# Substitutions in a nanobody against a Paenibacillus sporulation protein

The target is a sporulation protein from Paenibacillus psychroresistens, possibly a single domain of it: MNVQQTVVPTLLPSISPSPTLTPSPAPDTSKVVMENEAFRIFEPAPNAEVGTTFTVKGQARVFEAAFSYSFEDGHKVLSEGNVKAAAGAPEWADFEYTVTYEKPSNPVGALIIFEKSAKDGASTNQLMIPLKFNPDIIEPLQ

The starting binder is a nanobody (VHH), numbered sequentially along its chain: QVQLVESGGGLVQAEGSLRLSCLVSGDVISLSIIGWYRQAPGKQREFVARIFFDGYTGYADSVRGRFTISKDNSKKTLYLQMGSLQPEDTAVYYCRLLYYNTYWGQGTQVTVSS

Predicted complex (target, then binder):
């Protein structure tokens, strides 16, 4: 008979206080260059010059591990897409992806990272990373 | 939390001018993309103009050459100087700031009569 029970203290309402879950350790910010409630960015750094293909690395805490980006130069969207992190909320999980673009029309651009609401498609937790283009590839609209 | 308060809207005749202002609470205006959007009745909100984090400006084609965006970081204020106003410029104008997140003001009405 395998009856290992602590009859006296715990058999009915199990009101053991859960051990207080230790909050996740403070994030290692030694490599985080920008962050908000949903994203921690490792690269690219703000104001980095980016080639026509560049890597975006960081961590996300987003529903179903899914988020989006838009890379813009102020006149047009140069690249946009959807990304999966290694795991979904509430876990902080790694992501890494590549942005490819052509023919920026301004010297600067914005990489915008955000969640889309499944209900209405609205962008949430938007974070903007300012970036620069190689001058040789800029095609001014004039 | 960042708050944005627009002002300077009103009624103006066609070909007239207005200057909109957006006061930004907090010390983030210099770090952000900040700009103006507008929404006419029954239409979707549309981009008007913005200033990037380093001061470079962008405009919607419909306003380029007529509107001028500027900011004063020391006054924490964004401006939109609107010239050559036409009835199709009638809308609620919203200030928008993007950096760590997106922030919106409550809007200011601009009405251009013919």
């Amino acid at each position: 008979m395998n009856v290992q029970q602590t009859v006296v203290p715990t058999l009915l309402p199990s009101i053991s206080p859960s051990p207080t879950l230790t909050p996740s350790p403070a994030p290692d910010t030694s490599k985080v260059v920008m962050e908000n409630e949903a994203f921690r960015i490792f690269e690219p750094a703000p104001n980095a010059e980016v080639g026509t293909t560049f890597t975006v690395k960081g961590q996300a805490r987003v529903f179903e591990a899914a988020f989006s980006y838009s890379f813009e130069d102020g006149h047009k969207v140069l690249s946009e897409g959807n990304v999966k992190a290694a795991a979904g909320a509430p876990e902080w999980a790694d992501f890494e992806y590549t942005v490819t673009y052509e023919k920026p029309s301004n010297p600067v651009g914005a990489l915008i990272i955000f969640e889309k609401s499944a209900k209405d498609g609205a962008s949430t937790n938007q974070l903007m990373i300012p970036l620069k283009f190689n001058p040789d590839i800029i095609e001014p609209l004039q | 939390q960042v708050q944005l308060v627009e002002s300077g809207g009103g009624l103006v005749q066609a070909e007239g001018s207005l200057r909109l202002s957006c006061l930004v609470s907090g010390d983030v205006i210099s770090l952000s993309i900040i700009g103006w959007y507008r929404q006419a009745p029954g239409k979707q909100r549309e981009f008007v103009a913005r200033i990037f984090f380093d001061g470079y400006t962008g405009y919607a084609d419909s306003v380029r050459g007529r509107f001028t965006i500027s900011k004063d970081n020391s006054k924490k204020t964004l401006y939109l100087q609107m010239g050559s106003l036409q009835p199709e410029d009638t809308a609620v104008y919203y200030c928008r700031l993007l950096y760590y997140n997106t922030y919106w003001g409550q809007g200011t009405q601009v009405t251009v009569s013919s």

The site on the target combines strand residues (M34 to N36, E72, V108 to A110, I112, L127, M128, P130 and L131) with loop residues (D73 to H75, N106, N125 and Q126). Nothing here is measured: the structures are predicted, and each effect comes from comparing computed interfaces. Every candidate carries one substitution in the parent, the best design up to that point.

## L98I

Can an isomer stand in for leucine in CDR3? L98I brings a large predicted loss. L98 rests against the target's I112, Q126 and M128, whereas the isoleucine candidate cannot be placed reliably. Branching closer to the backbone may spoil the fit.

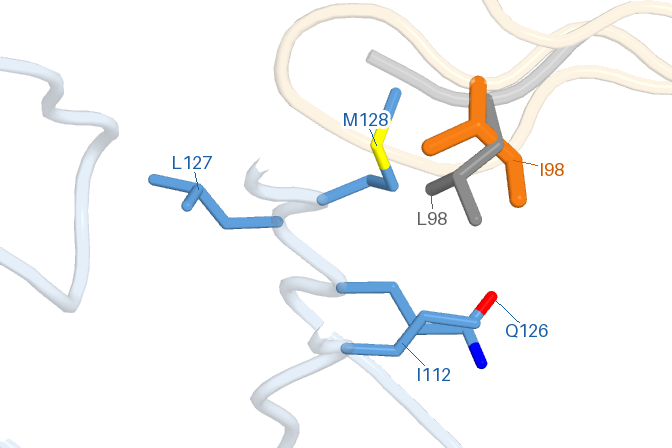
L98I overlaid on the parent's pose, with the old side chain gray, the new one orange and target I112, Q126, L127 and M128 blue. Each close-up shows one of several predicted models, with close polar atoms joined by dashes; the discussion ignores those that don't recur across predictions.

## Y100D

What happens when a CDR3 ring becomes a small acid? Y100D scores above the parent and replaces it. Packing against the target's M34 disappears, while the backbone hydrogen bond to its N36 remains. The ring seems dispensable, though no new contact explains the gain.

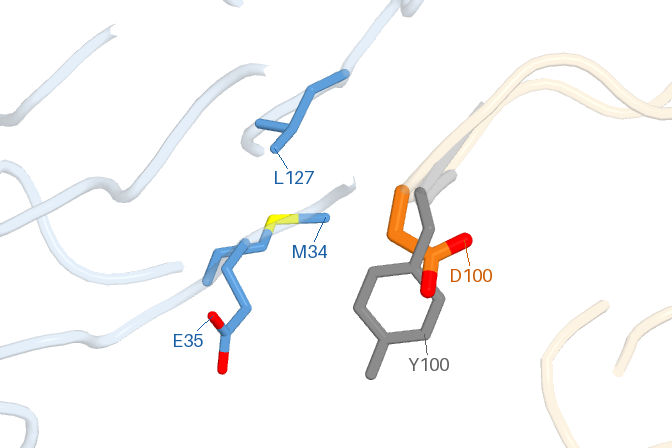
Y100D beside target M34, E35 and L127.

## N101R

How does arginine fare one position along? N101R scores far below the parent. N101 forms a main-chain hydrogen bond with the backbone of the target's Q126; with arginine, the docking becomes uncertain. Even a backbone contact may depend on the side chain fitting nearby.

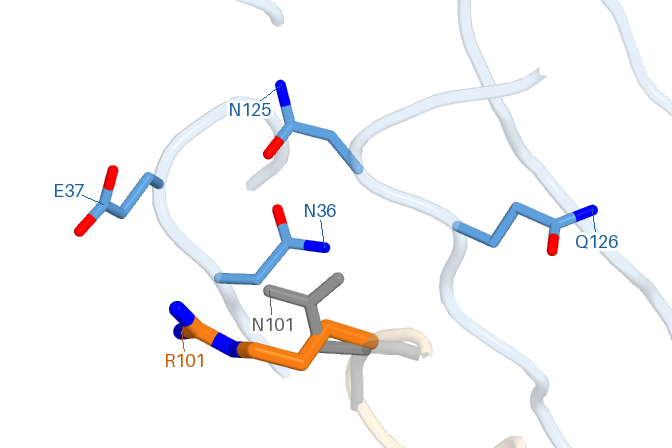
N101R superimposed on the parent's pose, near target N36, E37, N125 and Q126.

## F53W

Does CDR2 benefit from a larger ring? F53W is predicted to be severely damaging. F53 covers a nonpolar patch formed by the target's V108, G109, A110, M128 and P130. Tryptophan yields no dependable binding mode, perhaps because it is too broad.

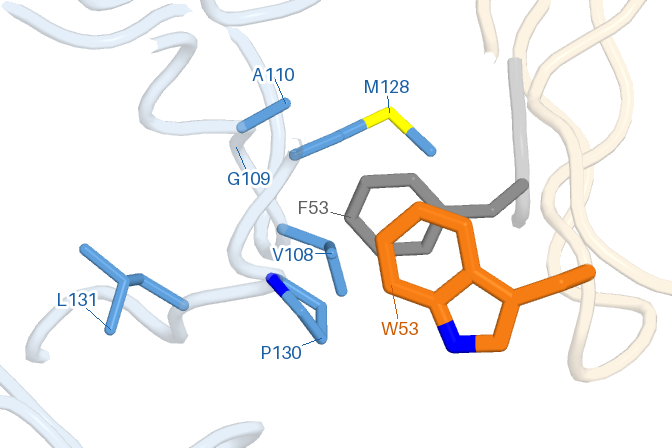
F53W with target V108, G109, A110, M128 and P130.

## D54N

What does exchanging an acid for its amide do? D54N gives a large predicted loss. D54 hydrogen-bonds to the target's N106 and leans on its V108, but the asparagine candidate has no trustworthy placement. Since the shapes are similar, charge or hydrogen-bond accepting ability probably matters.

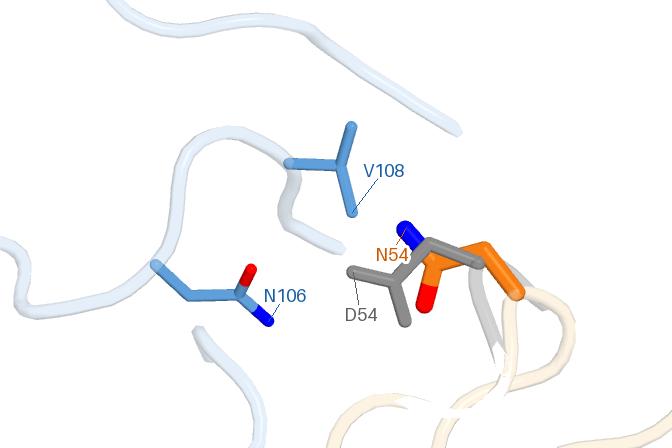
D54N next to target N106 and V108.

## Y56R

Can arginine take over from tyrosine in CDR2? Y56R scores well below the parent. Y56 lies against G74 and H75 in a target loop, and the prediction settles on no clear complex with R56. A flexible charged chain may be a poor substitute for a broad ring.

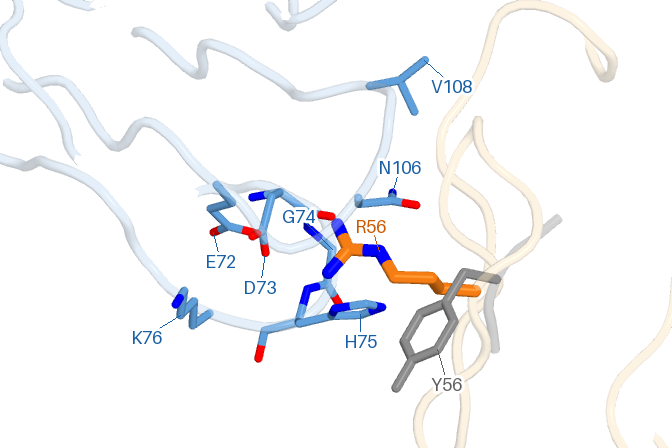
Y56R placed on the parent's pose, near target E72 to K76, N106 and V108.

## F52A

What follows from trimming a phenylalanine to alanine? F52A is predicted to be very damaging. F52 spans the target's D73, G74 and V108 to A110; without it, the arrangement is unreliable. Glycines expose backbone that a ring can cover, and a methyl group probably leaves a gap.

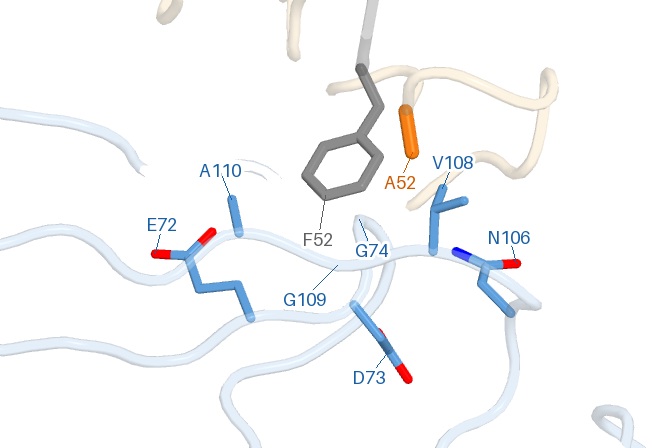
F52A among target E72 to G74, N106 and V108 to A110.

## F53V

Would a smaller hydrophobic residue suit position 53? F53V scores far below the parent. The phenylalanine's fit against target V108 to A110, M128 and P130 gives way to an uncertain placement. With both valine and tryptophan losing, shape appears to count as well as hydrophobicity.

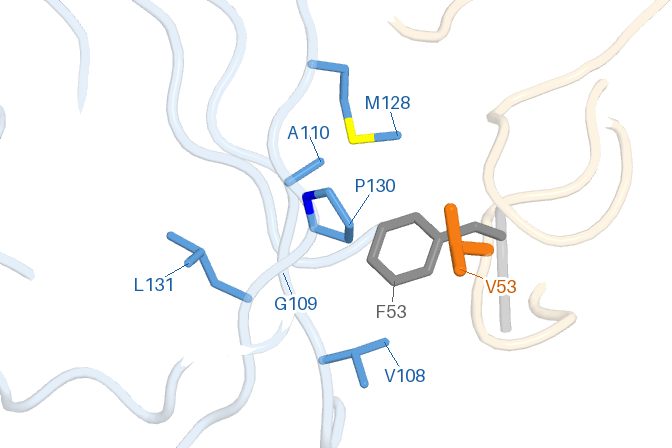
F53V overlaid on the parent's pose, with target V108 to A110, M128 and P130.

## G58N

What does giving a CDR2 glycine a side chain do? G58N brings a predicted gain and is carried forward. G58 has no consistent partner, while N58 grazes the target's G74, and binder F52 now also reaches the target's E72. The benefit may come from a subtle settling of CDR2.

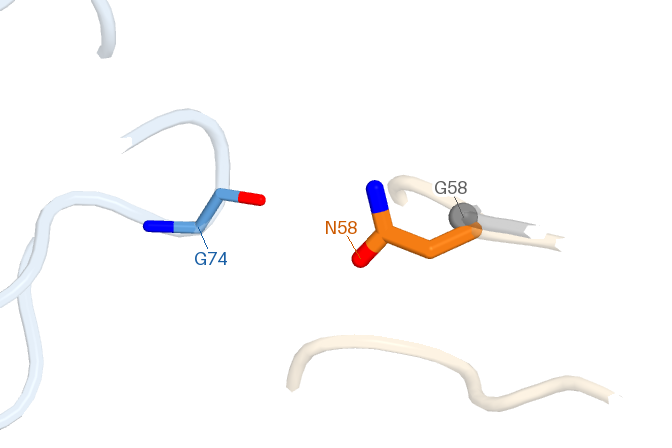
G58N near target G74.

## L31M

How does methionine compare with leucine in CDR1? L31M is predicted to be advantageous, and this candidate becomes the parent. L31 only brushes the target's M128; M31 brushes P130 too. A flexible chain may suit this nonpolar rim, but such faint contacts explain little.

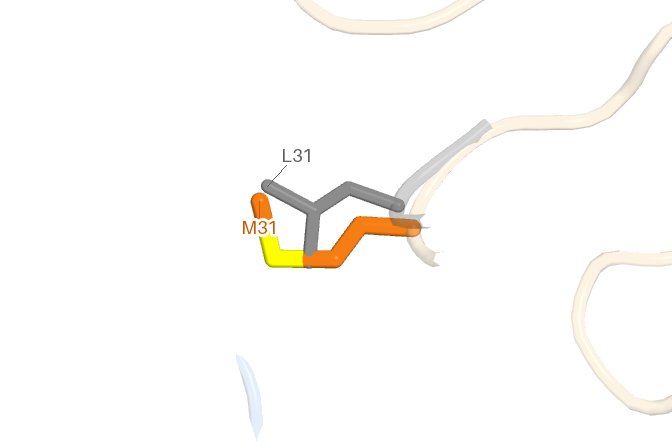
L31M, with no target residue near enough to be drawn.

## F53W in a later parent

What does tryptophan do with N58 and M31 present? F53W again produces a large predicted loss. W53 keeps the target's M128 and P130 but leaves V108 to A110. Binder F52 loses target D73 and A110, and binder D54 loses its bond to N106. New contacts, from binder Y56 to N106 and binder N58 to G74, do not compensate. The bigger ring seems to unseat its neighbours.

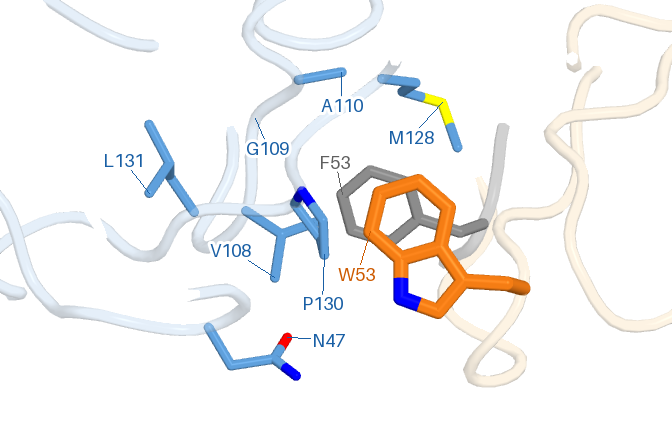
F53W with target N47, V108 to A110, M128 and P130.

## I33E

How does an acid fare in CDR1? I33E scores far below the parent. I33 sits against the target's M128, while the glutamate candidate finds no convincing position. Burying a charge against methionine is likely to be costly.

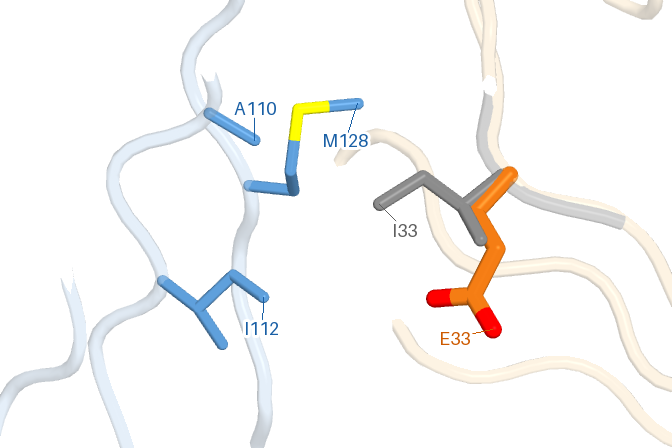
I33E superimposed on the parent's pose, beside target A110, I112 and M128.

## Y56H

Will a smaller ring serve at position 56? Y56H is predicted to be strongly damaging. Histidine keeps the target's G74 and gains a hydrogen bond to N106, but gives up H75; binder L98 also loses target L127. As with arginine, tyrosine's broad face is missing, and a new hydrogen bond apparently cannot replace it.

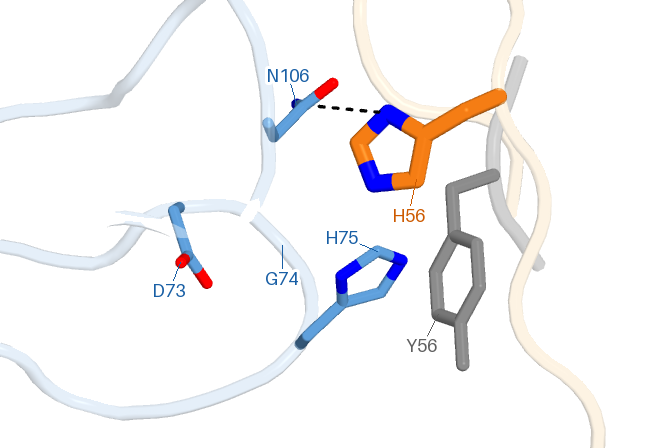
Y56H near target D73, G74, H75 and N106.

## D100H

What about histidine at position 100? D100H scores below the parent. The backbone bond to the target's N36 persists, and packing on its M34 returns. As with the original tyrosine, a ring touching M34 does less well than aspartate.

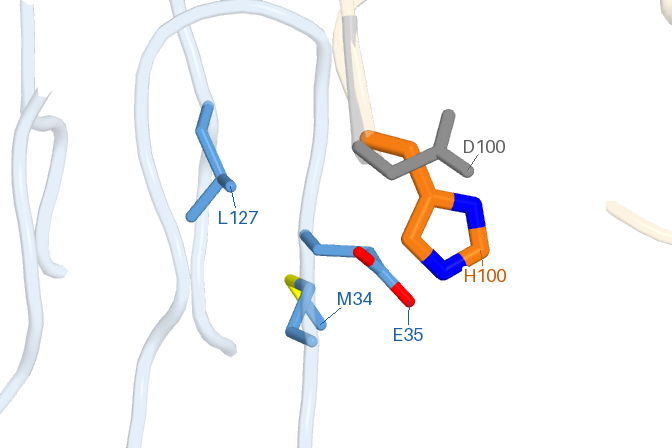
D100H beside target M34, E35 and L127.

## I33Y

Is an aromatic residue an option at position 33? I33Y gives a large predicted loss. Tyrosine still meets the target's M128, but binder F53 loses target G109. Extra bulk may disturb the adjacent packing; taken with I33E, this suggests a need for a compact nonpolar residue.

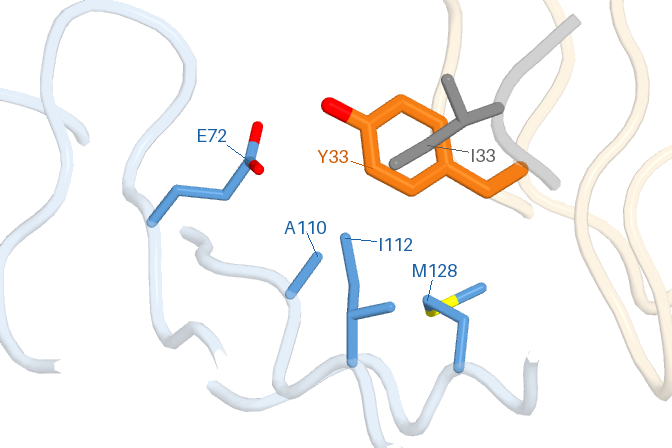
I33Y with target E72, A110, I112 and M128.

## R50L

What if a CDR2 arginine becomes leucine? R50L scores far below the parent. R50 makes a salt bridge with the target's E72, which leucine cannot form, and the predicted docking becomes doubtful. The charge pair probably helps orient the nanobody.

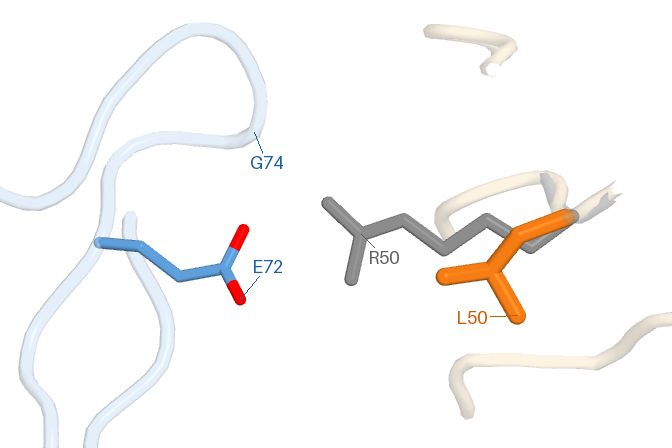
R50L placed on the parent's pose, near target E72 and G74.

## Y99I

Can isoleucine replace the tyrosine at 99? Y99I is predicted to be highly damaging. Y99 lies on the target's M34 and pairs its backbone with that of M128, whereas I99 holds no lasting contact. The nanobody shifts, and binder N101 and T102 lose their hydrogen bonds to target Q126. The ring may keep CDR3 aligned with the target strand.

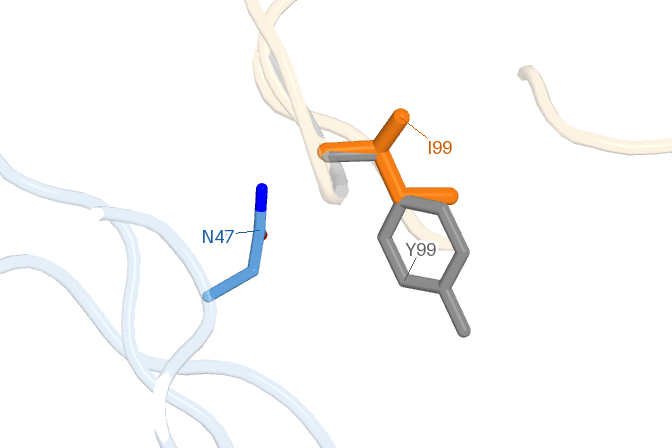
Y99I near target N47, with the parent laid onto the candidate's pose.

## D100Y

What does restoring the original tyrosine do in this parent? D100Y brings a large predicted loss. The bond to the target's N36 gives way to packing on M34, P46 and P130 and a backbone pairing with M128, the partner Y99 has in the parent. Binder I33, D54 and L98 lose target M128, V108 and L127 respectively. CDR3 may have slipped out of register, gaining local contacts at the expense of the wider fit.

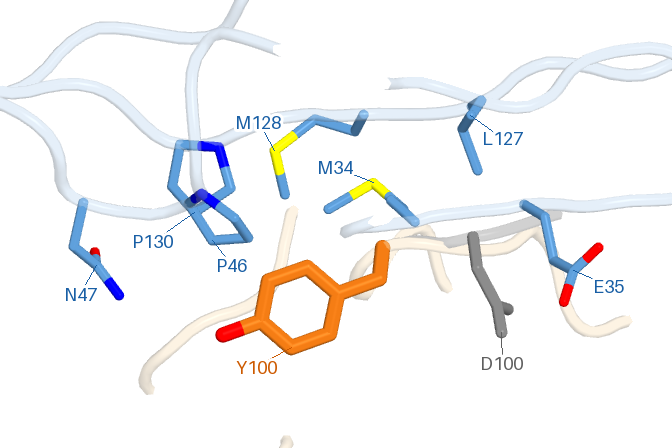
D100Y with target M34, E35, P46, N47, L127, M128 and P130.

## The final design

The best design carries L31M+G58N+Y100D and scores far above the start, with a confidently predicted interface: QVQLVESGGGLVQAEGSLRLSCLVSGDVISMSIIGWYRQAPGKQREFVARIFFDGYTNYADSVRGRFTISKDNSKKTLYLQMGSLQPEDTAVYYCRLLYDNTYWGQGTQVTVSS

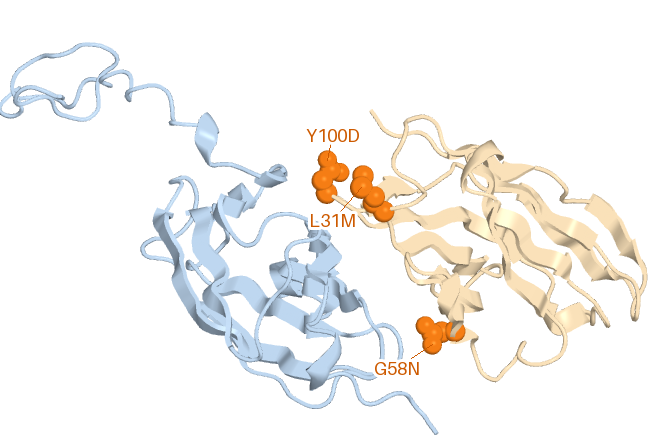
The final complex, with the target pale blue, the binder pale orange and the substituted side chains as orange spheres.

## What this target wants

The predictions favor a close-fitting nonpolar centre: phenylalanines at binder positions 52 and 53 over the target's V108 to A110, with a compact isoleucine at 33 and leucine at 98 against its M128. Beside these, they favor R50 paired with target E72, aspartate at 54 facing target N106, and tyrosine at 56 on target G74 and H75.

In CDR3, the modelled fit relies on tyrosine at 99 against target M34, and on backbone bonds from binder 99, 100 and 101 to target M128, N36 and Q126. Binder R96 and T102 also hydrogen-bond to Q126, though neither is varied here.

The predicted gains come from the margins, with methionine at 31, asparagine at 58 and aspartate at 100. The predictions argue against resizing the central side chains, removing the charge at 50 or 54, placing an acid at 33 or arginine at 101, and putting a ring at 100. Even substitutions as conservative as L98I and D54N carry large predicted losses.